How can a small protein grip a surface where arginines crowd around polar groups and a few exposed aromatic and aliphatic side chains? It must pair charges, replace hydrogen bonds to water and cover nonpolar patches all at once. A largely helical site on a DUF3263 domain-containing protein from Streptomycetaceae poses this problem to an 88-residue minibinder.

Target sequence: MSAETGREPAEGGPADTAEAADVEYAADAAGTPEGAAGGTLSERDRALLAVERQGWPGPGEKERAVRERLDMSPTRYYQLLNALLDDPRALAHDPVTVNRLRRRREARRARR

Starting binder: MSKVTWEEIEGLDGNPSQSVRVEYEEDGEELIAYIERFEKDGKIRYKIWSNDAENLGSSDPMTKEQLIEYLVEELNLDKEEVEEIVNQ

Predicted structure:
């Protein structure tokens, strides 16, 4: 019988223990307002990063996806995305995408 | 350039703005710039937003003449077409 190994892969590791404590303490009397707490991105903000993470054949396809999936204008999308790049929760959520976009933004600034 | 019209939008601060998309080409690559038009201190001003990270962040608000100059000289767009869009 595998002794301790069965405990580690399937159940909660250290991350589950910490997150389980947060979940159990989400009671309103001691919890924070959902969606306003500084710990997770909103569903909309996660969707912005998902659009950036996806590869697009061209800018027209991306624009169509922004309008159809996110129900917003592309200008609004980039305004929100720009603000999101400075949010540490965005970095925690999708570090590959956020670091790529931050690096591009900084490189443009260095050219000036 | 394709036919374009200004779209009403809500700016990030909740103030009303307008936006238009402008297609351009750089090194054989098809690109889009999103131009925001808004009122600041009783005057019309413009900002450029892009679909890539190179234009993320704030440019200073531009006057109409500054915007036209940028679109023509930096993005190599046709001046007559740019003026038709901006003067709508």

All structures and binding effects here are computed, not measured. Each step makes substitutions in the parent sequence, meaning the best design so far.

Is the p.Arg21Tyr + p.Glu36Tyr variant predicted to bind more strongly? In the binder's sheet, Arg21 forms a salt bridge with target Glu63, and Glu36 hydrogen-bonds to target Gln79.

Prediction: No, it appears to bind far more weakly, and the parent sequence stays. No reliable binding arrangement emerges. Tyrosine cannot replace the salt bridge and may fit poorly beside Gln79, but either substitution could be responsible.

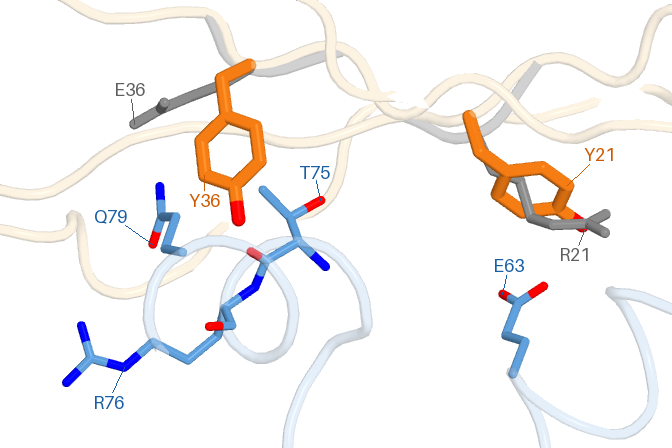
p.Arg21Tyr + p.Glu36Tyr overlaid on the parent pose near target Glu63 and Gln79, with old side chains gray, new ones orange and target residues blue. Only one of the repeated predictions is pictured each time, with dashes for its possible hydrogen bonds; the discussion ignores those that don't recur across predictions.

Is p.Glu7Asp + p.Ser19Thr harmful or helpful? On the binder's first two strands, Glu7 pairs with target Arg67, while Ser19 touches and hydrogen-bonds to target Thr75.

Prediction: Neither, apparently, so it is not kept. Thr19 retains a hydroxyl and both interactions. The shorter Asp7 loses Arg67, suggesting that this bridge is dispensable.

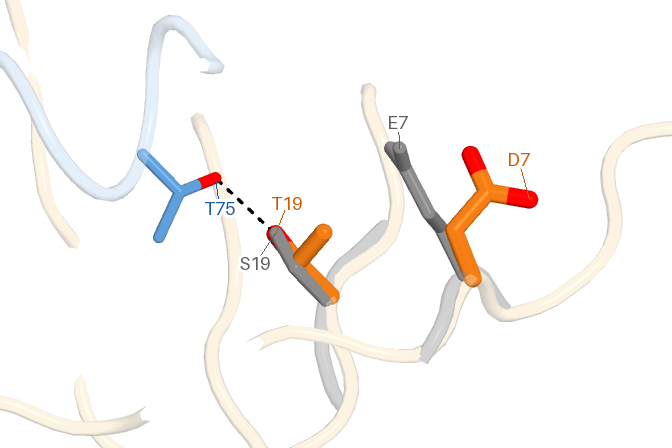
p.Glu7Asp + p.Ser19Thr in the new pose, with target Thr75.

How does p.Ala53Glu + p.Glu54Gln alter the way the binder recognises the target? In a binder loop, Ala53 rests against target Leu101 and Arg104, and Glu54 bridges to target Arg108.

Prediction: Recognition is essentially unchanged, and the parent stands. Glu53 only grazes Arg108, and Gln54 has no lasting partner. These loop contacts seem to contribute little at this stage.

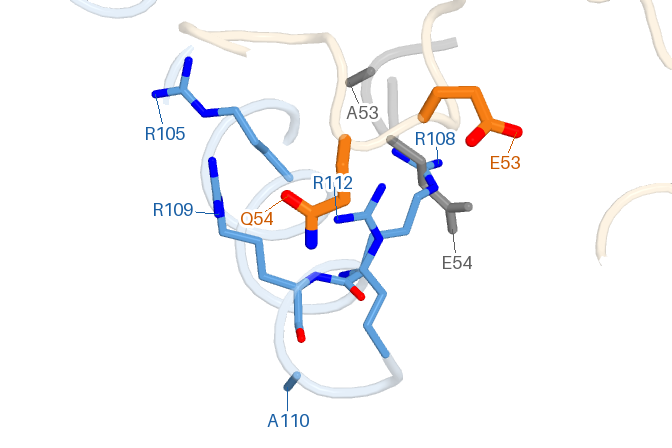
p.Ala53Glu + p.Glu54Gln near target Arg108, Arg109 and Arg112.

Compared with the parent sequence, does p.Tyr34Val + p.Asn51Leu improve predicted binding? Binder Tyr34, on the third strand, hydrogen-bonds to target Glu63 and nestles against it, Pro74, Thr75 and Tyr78. Binder loop residue Asn51 also meets Tyr78.

Prediction: No, binding declines, and the pair is dropped. The variant's placement is uncertain. Valine lacks tyrosine's reach and hydroxyl, a plausible cause, although Leu51 may contribute.

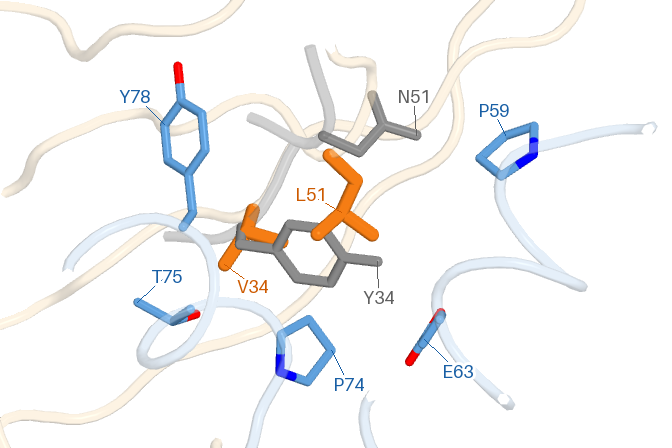
p.Tyr34Val + p.Asn51Leu with target Glu63, Pro74, Thr75 and Tyr78.

Would p.Tyr34Ile + p.Glu36Gln be worth keeping? It replaces the same binder ring, along with the carboxylate that accepts a hydrogen bond from target Gln79.

Prediction: No, binding declines with it. New contacts cannot be assigned reliably. A nonpolar side chain alone may be insufficient at position 34, though the charge lost at 36 could also matter.

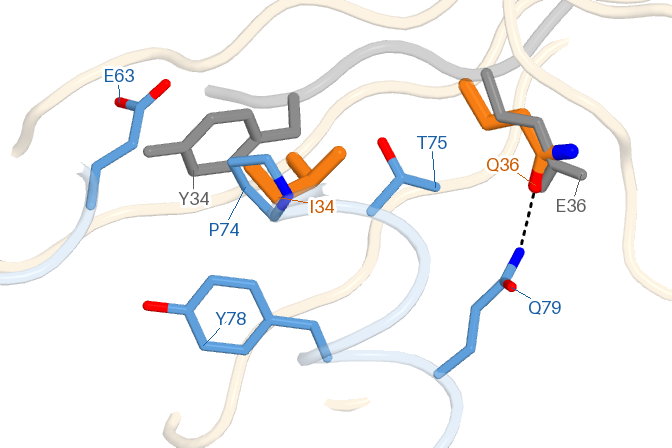
p.Tyr34Ile + p.Glu36Gln beside target Glu63, Tyr78 and Gln79.

Would p.Tyr34Glu + p.Asp52Thr give a stronger or weaker modelled binder? Binder Tyr34 spans the target patch from Glu63 to Tyr78, whereas the binder's loop residue Asp52 has no consistent partner.

Prediction: Much weaker, so the parent remains. There is no dependable pose. Glutamate at 34 removes the ring and would probably repel Glu63, although the effect of Thr52 is not separated.

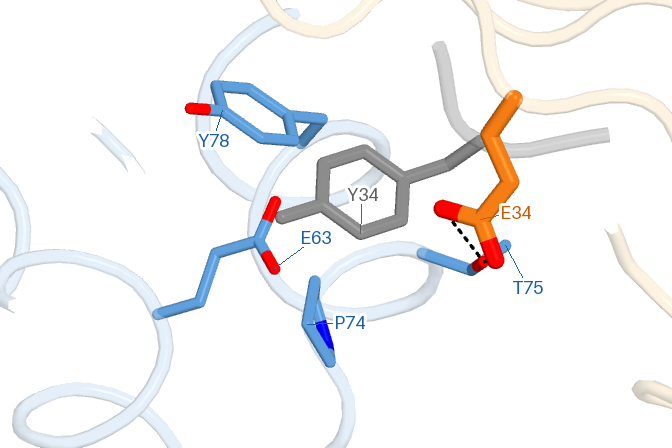
p.Tyr34Glu among target Glu63, Pro74, Thr75 and Tyr78.

Is the p.Glu7Lys + p.Leu12Arg variant predicted to bind more strongly? Binder Glu7 pairs with target Arg67. Binder Leu12, in a loop, lies against target Gln79 and Leu80, with a backbone hydrogen bond to Gln79.

Prediction: No, it appears to bind much more weakly and is discarded. The model cannot place it convincingly. Two added positive side chains near target Arg67 and Arg76 may be repelled, and leucine's nonpolar fit may be lost.

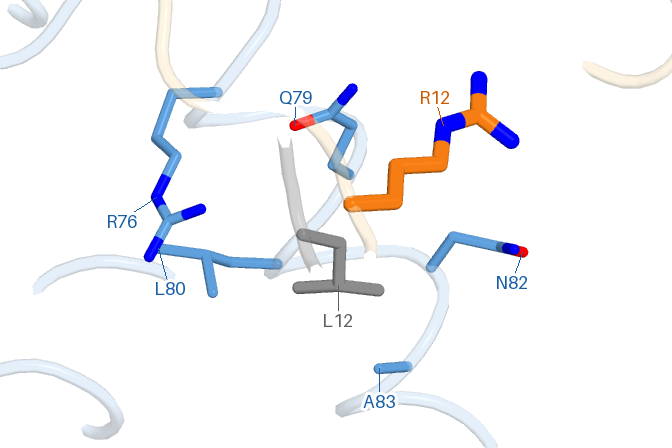
p.Leu12Arg overlaid on the parent pose near target Arg76, Gln79 and Leu80.

Is p.Ile32Leu + p.Glu54Arg harmful or helpful? Ile32, on the binder's third strand, contacts target Pro59, and binder Glu54 pairs with target Arg108.

Prediction: Neither, apparently, and the parent is retained. Leu32 still covers Pro59, while Arg54 merely brushes Arg108. The loop may tolerate charge reversal because its side chain can turn toward solvent.

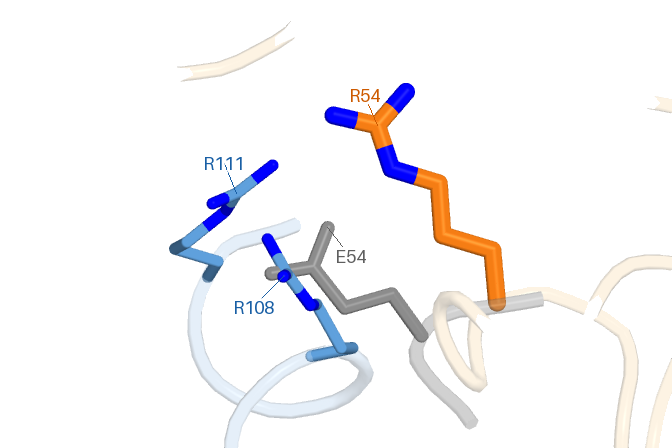
p.Glu54Arg with target Arg108 and Arg111.

How does p.Ser19Gln + p.Ser50Met alter recognition? Binder Ser19 hydrogen-bonds to target Thr75, and Ser50, on the binder's fifth strand, scarcely reaches target Tyr78.

Prediction: Recognition worsens sharply, and neither substitution is kept. No trustworthy complex results. Since threonine fits at 19, glutamine may simply be too long, but methionine adds bulk too.

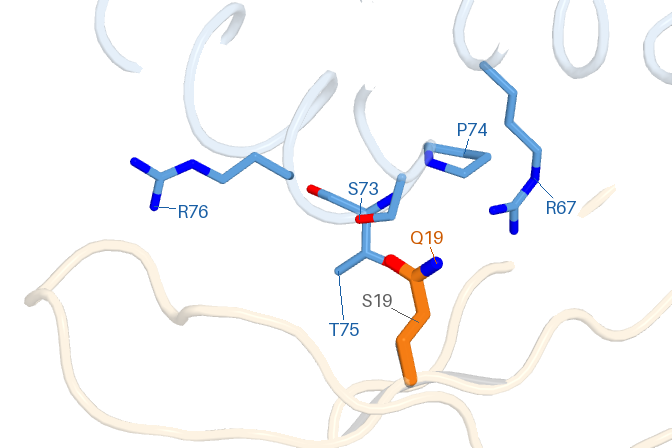
p.Ser19Gln overlaid on the parent pose beside target Ser73, Pro74 and Thr75.

Compared with the parent sequence, does p.Glu7Ile + p.Ser19Leu improve predicted binding? The original binder residues make polar contacts with target Arg67 and Thr75, respectively.

Prediction: No, binding declines greatly, leaving the parent in place. The binding geometry is unresolved. Losing the Arg67 bridge is tolerated with Asp7, so suspicion falls on Leu19, which is bulky and lacks a hydroxyl, without clearing Ile7.

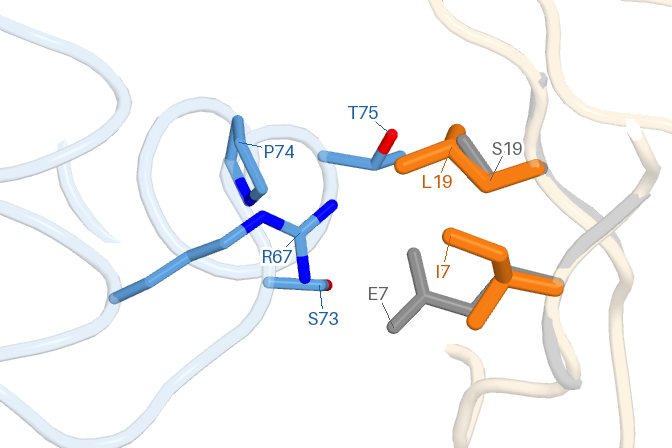
p.Glu7Ile + p.Ser19Leu overlaid on the parent pose near target Arg67 and Thr75.

Would p.Ile9Ser + p.Ser50Trp be worth adopting? Ile9, on the binder's first strand, leans on target Thr75, while binder Ser50 lightly touches target Tyr78.

Prediction: No, binding declines with it. With no reliable pose, the cause is uncertain: serine may leave Thr75 less covered, or tryptophan may crowd the interface.

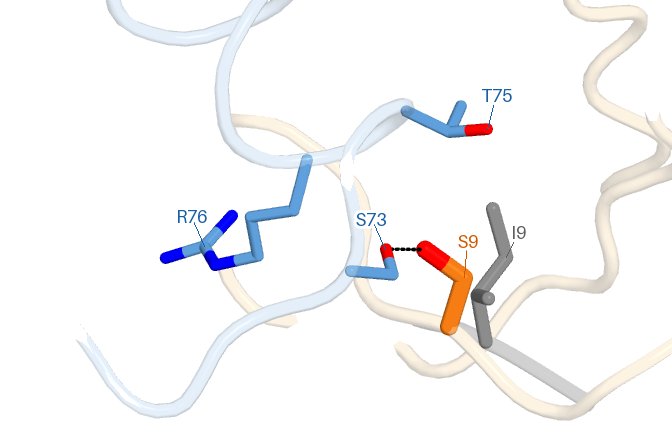
p.Ile9Ser with target Ser73, Thr75 and Arg76.

Would p.Asn51Phe + p.Leu56Phe give a stronger or weaker modelled binder? These binder loop residues contact target Tyr78 and Asn82, respectively.

Prediction: Neither; it is comparable, and the parent stays. Phe51 keeps the Tyr78 contact, while Phe56 only skims Asn82. Extra aromatic surface here seems to bring no net benefit.

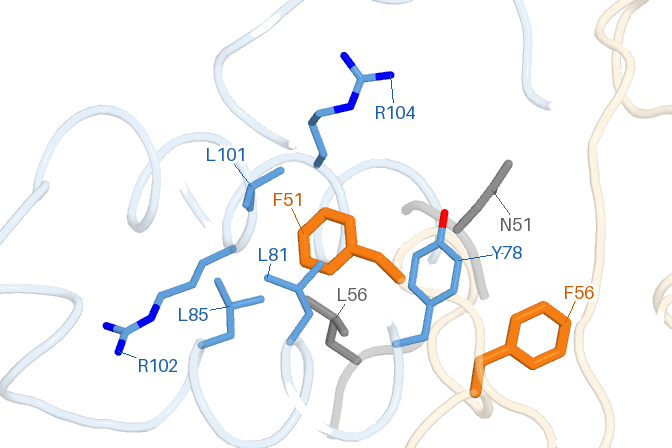
p.Asn51Phe + p.Leu56Phe near target Tyr78, Leu81, Leu85 and Leu101.

Is the p.Lys47Pro + p.Trp49Tyr variant predicted to bind more strongly? Binder loop residue Lys47 has no stable target contact. Trp49, on the binder's fifth strand, lies across target Thr75, Tyr78, Gln79 and Asn82.

Prediction: Yes, it appears to bind far more strongly and becomes the parent sequence. Pro47 still has no partner, Tyr49 rests against Gln79, and the binder shifts. Its Leu12 now reaches target Arg76, while its Glu26 and Glu29 bridge to target Arg112 and Arg108, respectively. The smaller ring may permit better seating, while proline removes a positive charge and restricts the backbone. Neither substitution can be credited alone.

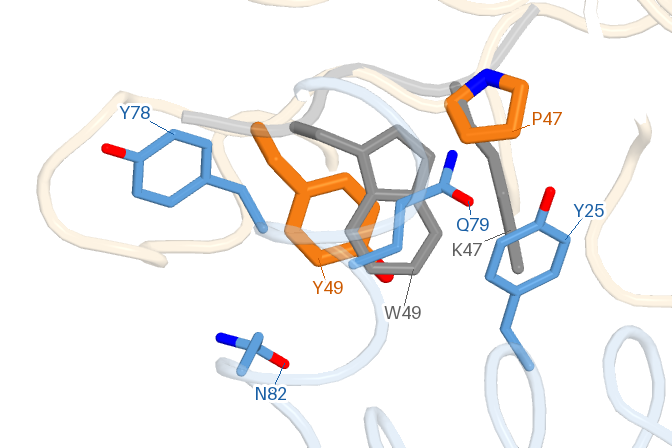
p.Lys47Pro + p.Trp49Tyr in the new pose, with target Tyr78, Gln79 and Asn82.

Is p.Glu26Trp + p.Asn51Val harmful or helpful? In the new parent, second-strand Glu26 pairs with target Arg112, and Asn51 contacts target Tyr78.

Prediction: Very harmful, apparently, so it is set aside. The binder finds no convincing position. Losing an acid beside the target's arginine cluster is a likely cause, though branched valine could also disturb the loop.

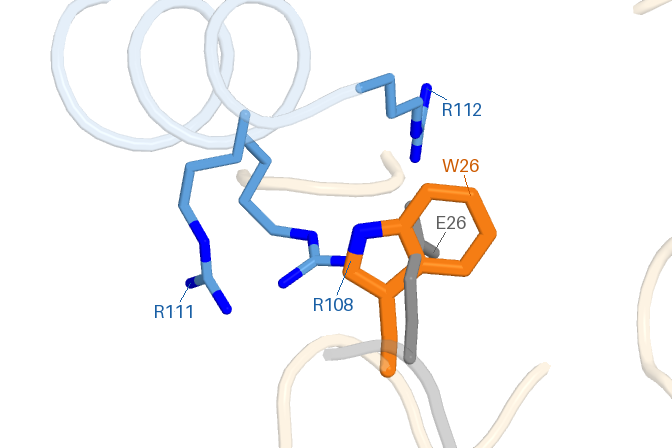
p.Glu26Trp overlaid on the parent pose near target Arg108, Arg111 and Arg112.

How does p.Asn55Gln + p.Ser59Pro alter recognition? Both are binder loop positions: Asn55 grazes target Asn82, and Ser59 makes no persistent contact.

Prediction: Recognition improves, and both substitutions join the parent sequence. Gln55 still only grazes Asn82, and binder Pro59 remains unengaged. Binder Glu54 switches its salt bridge from target Arg109 to Arg108. These contacts do not clearly explain the gain; proline may steady the loop.

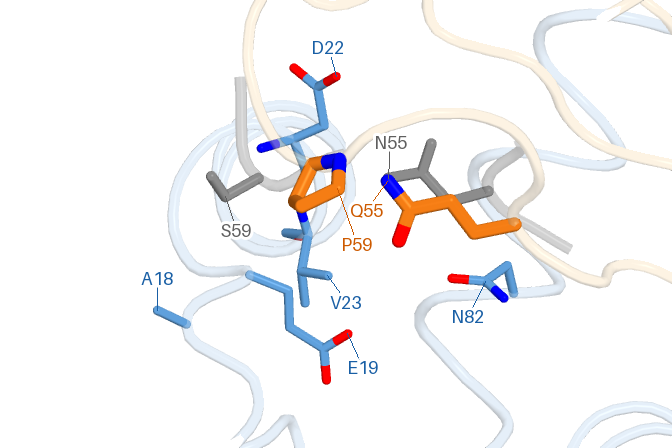
p.Asn55Gln + p.Ser59Pro with target Glu19, Asp22, Val23 and Asn82.

Compared with this parent, does p.Leu12Ile + p.Gln55Pro improve predicted binding? Binder Leu12 fits against target Arg76, Gln79 and Leu80, and binder Gln55 brushes target Asn82.

Prediction: No, binding declines, and the parent is kept. Ile12 retains only Leu80, while Pro55 faintly touches target Asn82 and Arg112. Binder Glu26 gains a bridge to target Arg108, but binder Glu29 loses one to target Arg104. Isoleucine's branching nearer the backbone may spoil the fit, or proline may strain its loop.

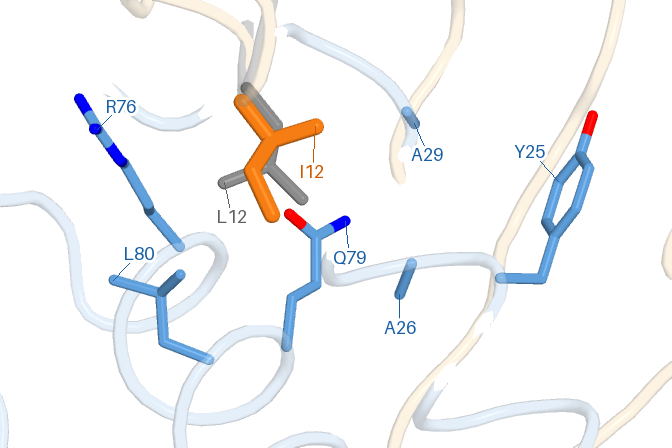
p.Leu12Ile beside target Arg76, Gln79 and Leu80.

The best design overall carries p.Lys47Pro + p.Trp49Tyr + p.Asn55Gln + p.Ser59Pro. It is predicted to bind far better than the starting binder, with a confidently modelled interface.

Final sequence: MSKVTWEEIEGLDGNPSQSVRVEYEEDGEELIAYIERFEKDGKIRYPIYSNDAEQLGSPDPMTKEQLIEYLVEELNLDKEEVEEIVNQ

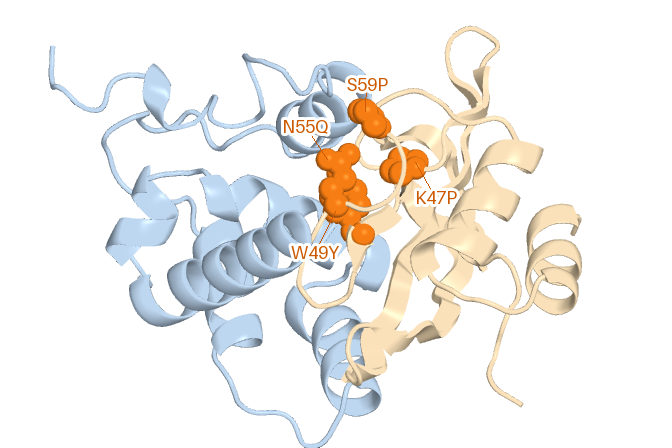
The final complex, with the target pale blue, the binder pale orange and substituted side chains as orange spheres.

The predictions favor a binder sheet fitted around target Glu63, Thr75, Tyr78 and Gln79. On the binder, that means tyrosine at 34, a small hydroxyl side chain at 19, nonpolar Ile9 and Leu12, and Arg21 and Glu36 as polar partners. Tyr49 with Pro47 is favored, as is Gln55 with Pro59. Because substitutions come in pairs, these individual roles remain inferences.

Around this core, the favored design answers the target's arginines with acids. Binder Glu7 and Glu10 meet target Arg67 and Arg76, while binder Glu26, Asp27, Glu29, Asp52 and Glu54 engage the cluster of target Arg104, Arg108, Arg111 and Arg112, though not every bridge seems essential. The predictions argue against removing the ring at binder position 34, placing large side chains at 19 or 50, replacing Leu12 or Glu26, and making 7 and 12 positive together.